# Mutating a nanobody against an AraC-type domain

The target is the AraC-type arabinose-binding/dimerisation domain-containing protein from Saccharomonospora, possibly just one domain of it: MSRGPHRELLVLDAGESRDYEPDAWAGLLVVVATGELELETVHGQRQRFAHGSVLTLAGLPLRALRASAPTTLITVGLR

The starting nanobody, numbered sequentially along its chain, is: EVQLQESGGGLVQAGGSLRLSCAASGSTSRILVMGWYRQAPGKQREVVAVITRDGSEFYVDSVKGRFTISRDNAKNTVYLQMNSLKPEDTAVYYCNVLLRGPLPRHEWGKGTLVTVSS

Folding the sequences together gives this model.
Amino acid sequence: MSRGPHRELLVLDAGESRDYEPDAWAGLLVVVATGELELETVHGQRQRFAHGSVLTLAGLPLRALRASAPTTLITVGLR
Amino acid sequence: EVQLQESGGGLVQAGGSLRLSCAASGSTSRILVMGWYRQAPGKQREVVAVITRDGSEFYVDSVKGRFTISRDNAKNTVYLQMNSLKPEDTAVYYCNVLLRGPLPRHEWGKGTLVTVSS
Repeated sequence: MSRGPHRELLVLDAGESRDYEPDAWAGLLVVVATGELELETVHGQRQRFAHGSVLTLAGLPLRALRASAPTTLITVGLR
Repeated sequence: EVQLQESGGGLVQAGGSLRLSCAASGSTSRILVMGWYRQAPGKQREVVAVITRDGSEFYVDSVKGRFTISRDNAKNTVYLQMNSLKPEDTAVYYCNVLLRGPLPRHEWGKGTLVTVSS
């Protein structure tokens, strides 16, 4: 019996910032479907990932996720 | 650093099949995600399919049901089986890996041309 991956949408408004919660991202593939995701490390380094980027976010030394423009992420995991 | 070697591109008639391979070498323990992107002439590069170390897969909608990604962890190799090819699939296909680090980083292969004739 096969089971397909579970997909969810996460929407970030322009200017939205979210604190990084490491356990929220465990086991997930993250696709930037629209917009641009910015990651900020605990040391203040920032990196932007444009639409079409595919990431995993678990276990990173991040402080925050940010969006400068309206951004949609697809998260993919097994149920 | 990780080096990527693609193979399997070529010319095929519409309805045909091709299988792409990409072998990774170097610091392969850092690889989190492997996969394929493509770029058609005059268009932006887009994701086609990716697979995580634990086997989670993602496909762009235009290839679902026709393309299958798979991974041989022992060989650090990712494959893309492309069936029912259409002229619209014509592009340079790039192997890509996402590498572990304080910030994740993508590394790209040189690309392999796939041409689908009508």

All structures and binding effects here are inferred by computation, not observed in experiments.

1. What happens when the binder's CDR3 residue His106, hydrogen-bonded to the backbone of target Val54, changes to Tyr? The modelled interaction gets stronger, and this becomes the running best. Tyr106 keeps the bond and also rests against target Phe49, while binder Phe58 gains target Ile74. The larger ring probably helps by reaching an aromatic neighbour without giving up the polar contact.

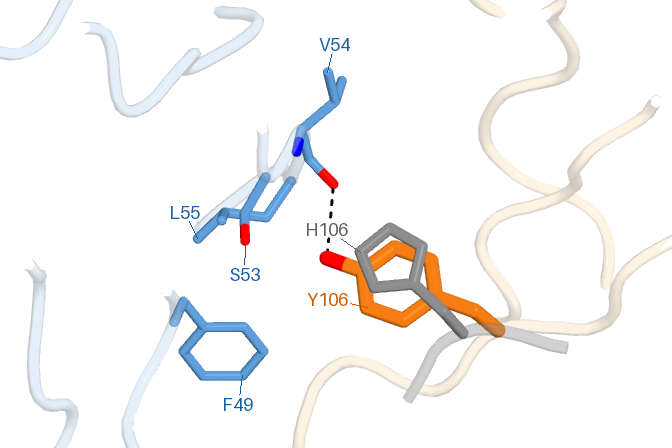
His106 to Tyr beside target Phe49 and Val54, with the old side chain gray, the new one orange and the target blue. Dashes in these pictures mark polar contacts in a single prediction; the description keeps to bonds found in a majority of the models.

2. What about Asp54 to Gly in the binder's CDR2, together with Leu103 to Met in CDR3? Asp54 only grazes target Leu78, whereas Leu103 lies against target Leu39, Thr41 and Gln47. Predicted binding is improved, and both mutations are carried forward. Gly54 makes no lasting contact, and Met103 has the same partners as leucine, so the contacts do not explain the gain.

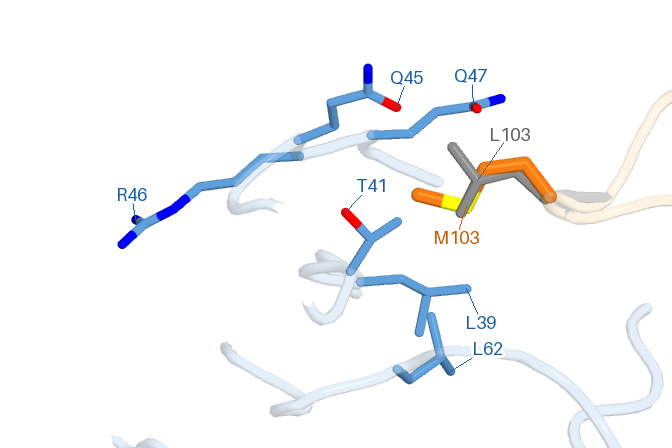
Leu103 to Met near target Leu39, Thr41 and Gln47.

3. Binder Pro104, in CDR3, nestles among target Leu39, Phe49, Leu55 and Leu60. How does Pro104 to Thr fare? It scores below the running best and is dropped. Thr104 makes a backbone hydrogen bond to target Gln47, but of the four old partners it keeps only Phe49. The new bond apparently cannot repay the loss of a rigid, nonpolar ring in a leucine-rich patch.

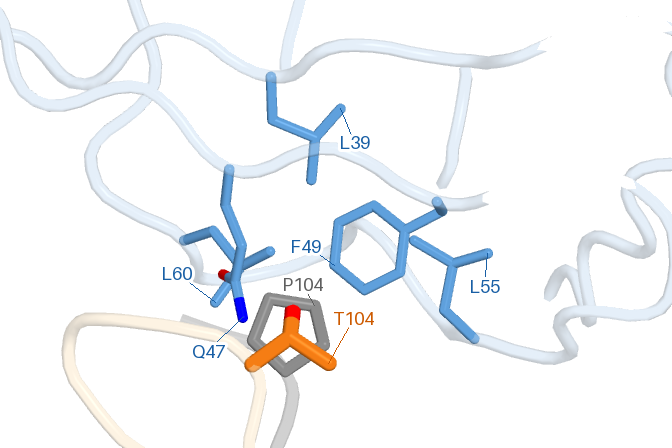
Pro104 to Thr among target Leu39, Gln47, Phe49, Leu55 and Leu60.

4. Does it matter if the binder takes Val50 to Thr, where the CDR2 valine touches target Leu29 and Val54? Computed binding goes down sharply, and no reliable bound arrangement emerges. Threonine has nearly valine's shape but replaces a methyl with a hydroxyl, which is probably costly to bury against hydrocarbon side chains.

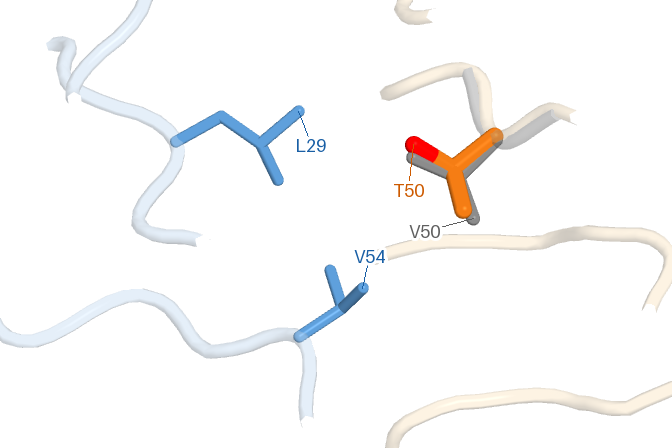
Val50 to Thr, overlaid on the running best's pose, with target Leu29 and Val54.

5. Suppose the binder's CDR3 takes both Gly101 to Pro and Pro104 to Ser. Gly101 just brushes target Leu60, and Pro104 sits against target Leu39, Phe49, Leu55 and Leu60. What follows? The modelled interaction gets much weaker, with no dependable placement on the target. Serine may give up nonpolar packing as threonine did, and the new proline may distort the loop, but their effects cannot be separated.

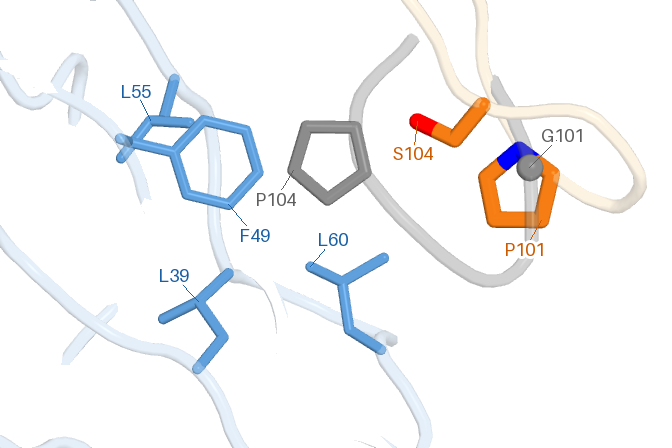
Gly101 to Pro and Pro104 to Ser, overlaid on the running best's pose, with target Leu39, Phe49, Leu55 and Leu60.

6. In the binder's CDR2, Glu57 scarcely reaches target Val76, and Tyr59 scarcely reaches target Arg7. What do Glu57 to Thr and Tyr59 to Asp do together? Computed binding goes up, making this the running best. Thr57 remains marginal, while Asp59 forms a salt bridge and a backbone hydrogen bond with target Arg7. Binder Met103 also picks up target Phe49. Pairing opposite charges is a plausible reason for the gain, though neither mutation is tested alone.

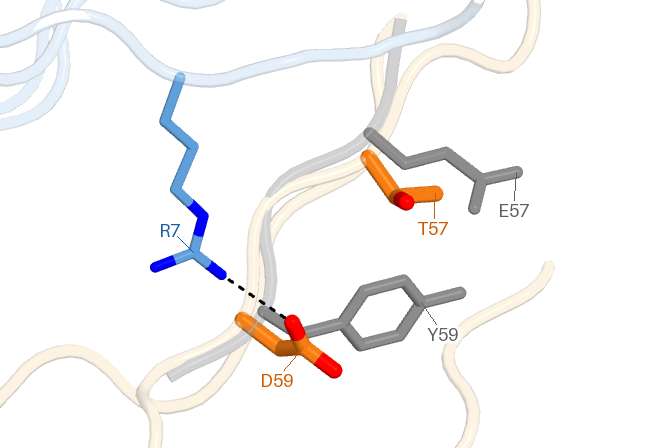
Glu57 to Thr and Tyr59 to Asp, with target Arg7.

7. How does the binder respond to Ser56 to Phe with Met103 to Ala? Ser56, in CDR2, touches target Leu78 and hydrogen-bonds to the backbone of target Arg79, while Met103 covers target Leu39, Gln47 and Phe49. Predicted binding is greatly reduced, and the complex cannot be modelled with confidence. Phenylalanine lacks the hydroxyl and may crowd the site, and alanine removes most of a packing side chain. Either could be responsible.

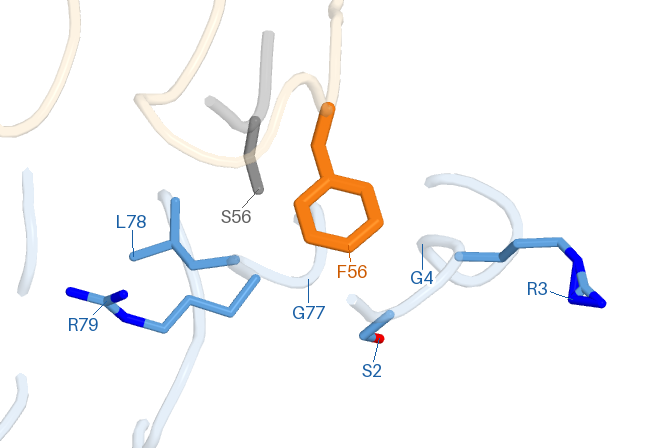
Ser56 to Phe near target Gly77, Leu78 and Arg79.

8. Binder Asp59 holds target Arg7 by a salt bridge and a backbone hydrogen bond. What is the effect of Asp59 to Pro? The variant scores far below the running best. Pro59 hardly meets the arginine, binder Ser56 loses its bond to target Arg79, and binder Phe58 trades target Ile74 for Leu29. Proline has neither a charge nor a backbone NH, so it probably both breaks the pairing and unsettles CDR2.

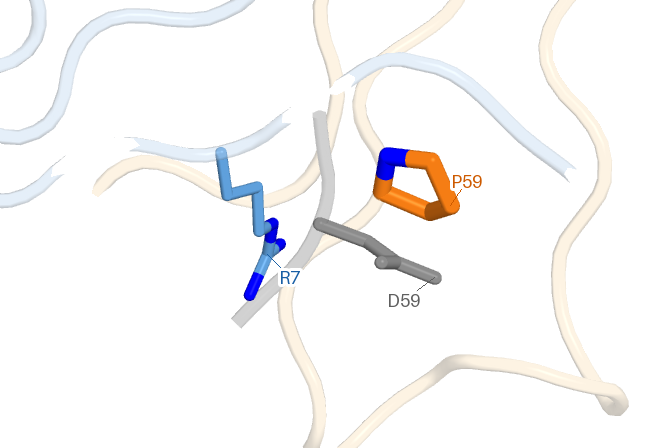
Asp59 to Pro beside target Arg7.

9. What comes of Leu98 to Arg, at a binder CDR3 position that leans on target Leu55? Computed binding drops steeply, leaving no trustworthy pose. A long, charged side chain is likely a poor match for this nonpolar spot.

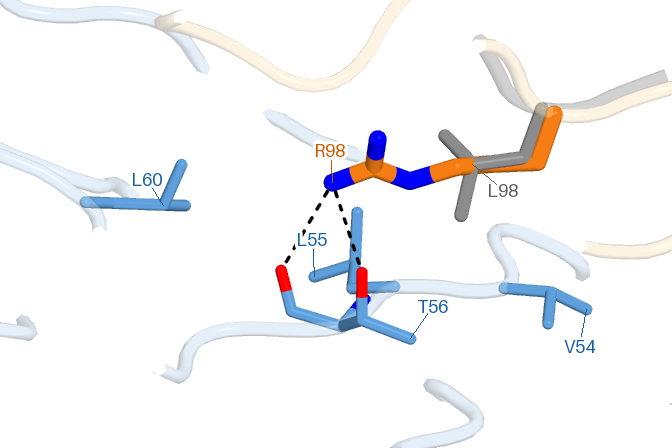
Leu98 to Arg near target Val54, Leu55, Thr56 and Leu60.

10. Binder Gly55, in CDR2, makes a backbone hydrogen bond to target Arg79, and Gly101 only skims target Leu60. What if they change together, Gly55 to Ser and Gly101 to Phe? The modelled interaction gets far weaker. Ser55 has no stable contact, binder Ser56 also lets go of target Arg79, and Phe101 still only skims Leu60. The CDR2 turn may need a backbone shape that glycine adopts easily, although Phe101 could share the blame.

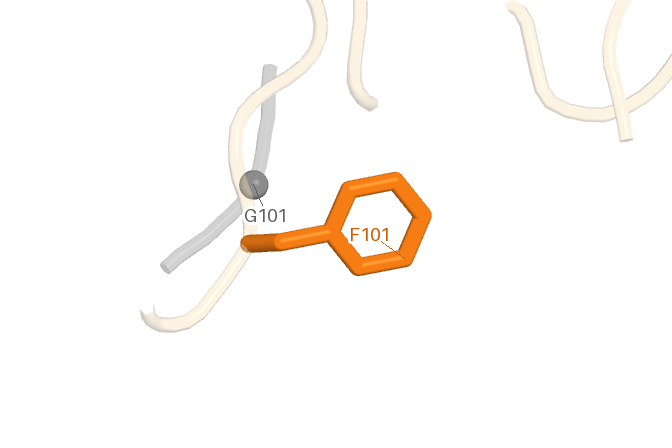
Gly101 to Phe, with no target residue close enough to draw.

11. Now consider Val33 to Lys in the binder's CDR1 and Thr57 to Tyr in CDR2. Val33 lightly touches target Leu29 and Val54, and Thr57 lightly touches target Val76. Where does this pair land? It scores well below the running best and yields no convincing complex. Lysine may bring a charge too near a hydrophobic surface, but the bulkier tyrosine cannot be ruled out.

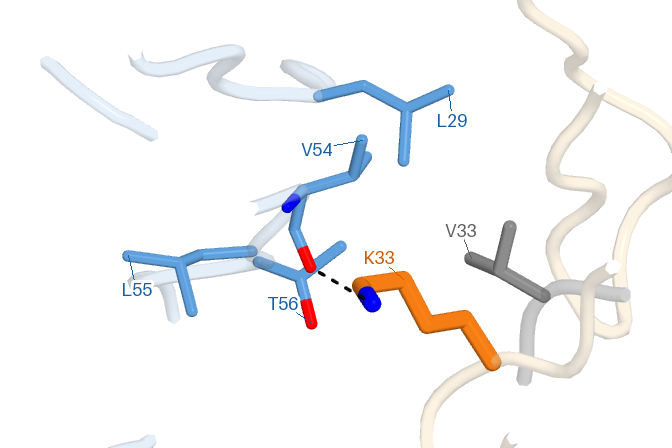
Val33 to Lys near target Leu29, Val54, Leu55 and Thr56.

12. How do Val50 to Ile and Phe58 to Leu perform in the binder's CDR2? Val50 now contacts target Val54, and Phe58 spans target Arg7, Val31 and Ile74. Predicted binding is heavily reduced. Both new residues keep those partners, yet binder Met103, in another loop, loses target Leu39 and Phe49. The altered shapes may shift how the whole nanobody sits, which would mean that hydrophobicity alone is not enough.

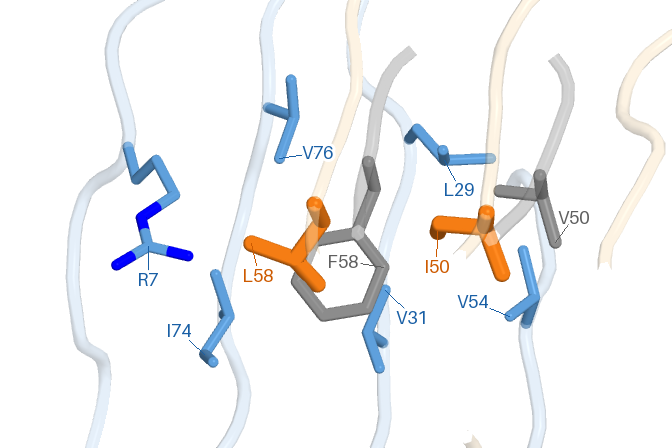
Val50 to Ile and Phe58 to Leu, with target Arg7, Val31, Val54 and Ile74.

13. What does Gly101 to Tyr do by itself, given that this binder glycine makes only glancing contact with target Leu60? Computed binding goes down by a wide margin. The tyrosine adds no real contact, while binder Pro104 loses target Leu55 and binder Phe58 loses target Ile74. Since proline and phenylalanine here also appear in much weaker predictions, glycine probably serves the shape of CDR3.

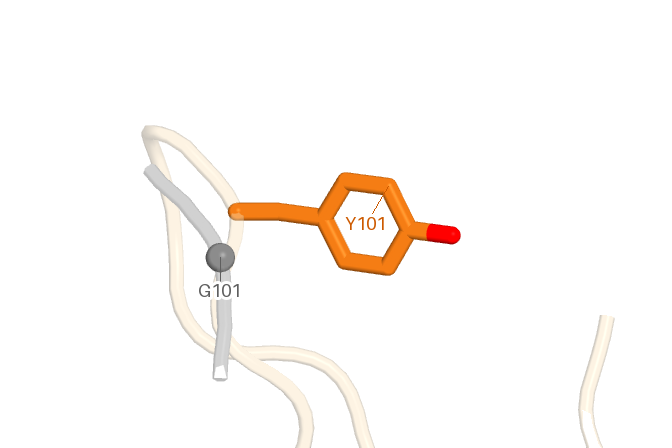
Gly101 to Tyr, with no target residue within drawing range.

14. Binder Leu98 meets target Leu55, and binder Tyr106 lies on target Phe49 while bonding to the backbone of target Val54. What results from Leu98 to Ile plus Tyr106 to Phe? The modelled interaction gets much weaker, and the binder's position becomes uncertain. Losing the hydroxyl may cost the hydrogen bond, and isoleucine's earlier branching may fit poorly, but this trial cannot distinguish the two.

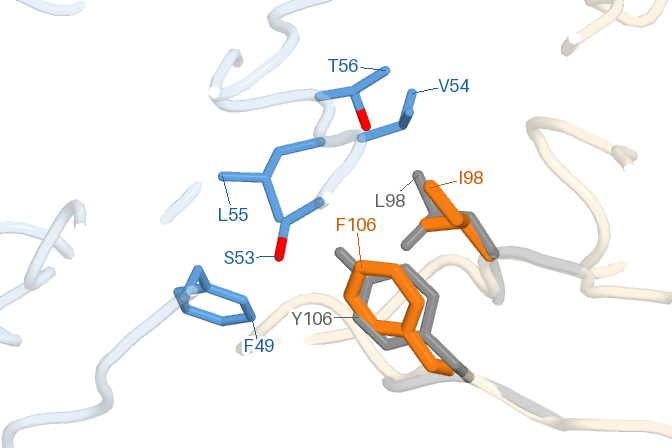
Leu98 to Ile and Tyr106 to Phe near target Phe49, Val54 and Leu55.

15. And if the binder's Leu98 to Ile comes with Gly55 to Gln, changing the residues that touch target Leu55 and bond to target Arg79, respectively? Predicted binding is again greatly reduced. Ile98 contacts target Val54 instead of Leu55, Gln55 holds nothing steadily, and binder Ser56 and Tyr37 lose their bonds to target Arg79 and Gly52. The loss at Arg79 echoes trial 10 and suggests a need for Gly55, though neither mutation is isolated.

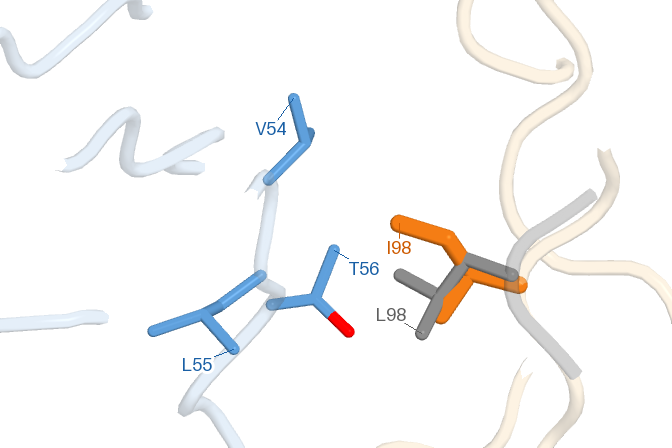
Leu98 to Ile beside target Val54, Leu55 and Thr56.

16. What about the binder's Phe58 to His with Tyr106 to Phe? Phe58 rests on target Arg7, Val31 and Ile74, and Tyr106 engages target Phe49 and the Val54 backbone. This variant scores far below the running best, without a credible binding pose. Histidine puts a polar ring on a largely nonpolar patch, and phenylalanine removes a hydroxyl, so both may contribute.

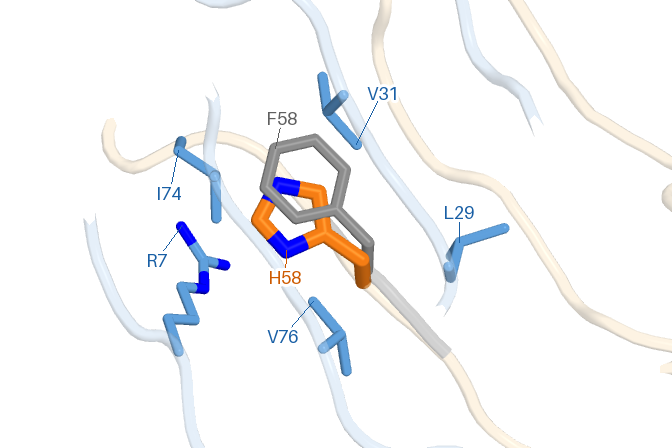
Phe58 to His, overlaid on the running best's pose, with target Arg7, Val31 and Ile74.

The best design overall comes from trial 6 and carries Asp54 to Gly, Glu57 to Thr, Tyr59 to Asp, Leu103 to Met and His106 to Tyr. It scores far above the start, with a confidently predicted interface.

Its sequence is: EVQLQESGGGLVQAGGSLRLSCAASGSTSRILVMGWYRQAPGKQREVVAVITRGGSTFDVDSVKGRFTISRDNAKNTVYLQMNSLKPEDTAVYYCNVLLRGPMPRYEWGKGTLVTVSS

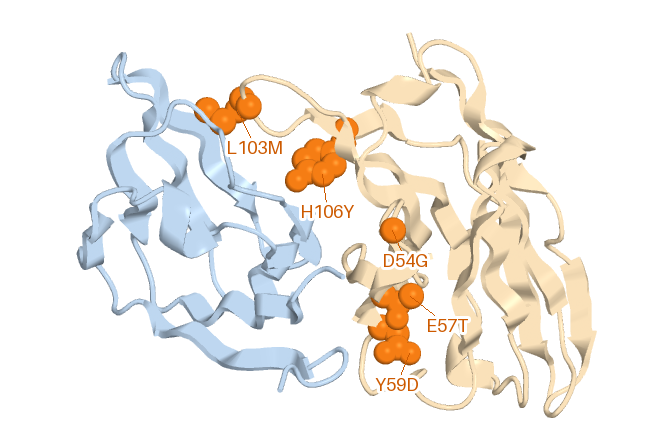
The final complex, with the target pale blue, the binder pale orange and the mutated side chains as orange spheres.

For this target, the predictions favor closely fitted nonpolar side chains on its hydrophobic strands. In the binder's CDR3, Leu98, Met103 and Pro104 cover target Leu39, Phe49, Leu55 and Leu60, and Tyr106 combines ring packing with a hydrogen bond. In CDR2, Val50 meets target Val54, and Phe58 covers target Val31 and Ile74.

Around that core, the predictions favor matched polar partners: binder Asp59 and Asp61 for target Arg7, binder Gly55 and Ser56 for target Arg79, and framework Tyr37 and Gln44 for target Gly52 and His51. They argue against polar or charged side chains at binder positions 50, 98 and 104, proline at 59, and replacing Gly101 or, less certainly, Gly55. Even conservative swaps within the core deserve caution.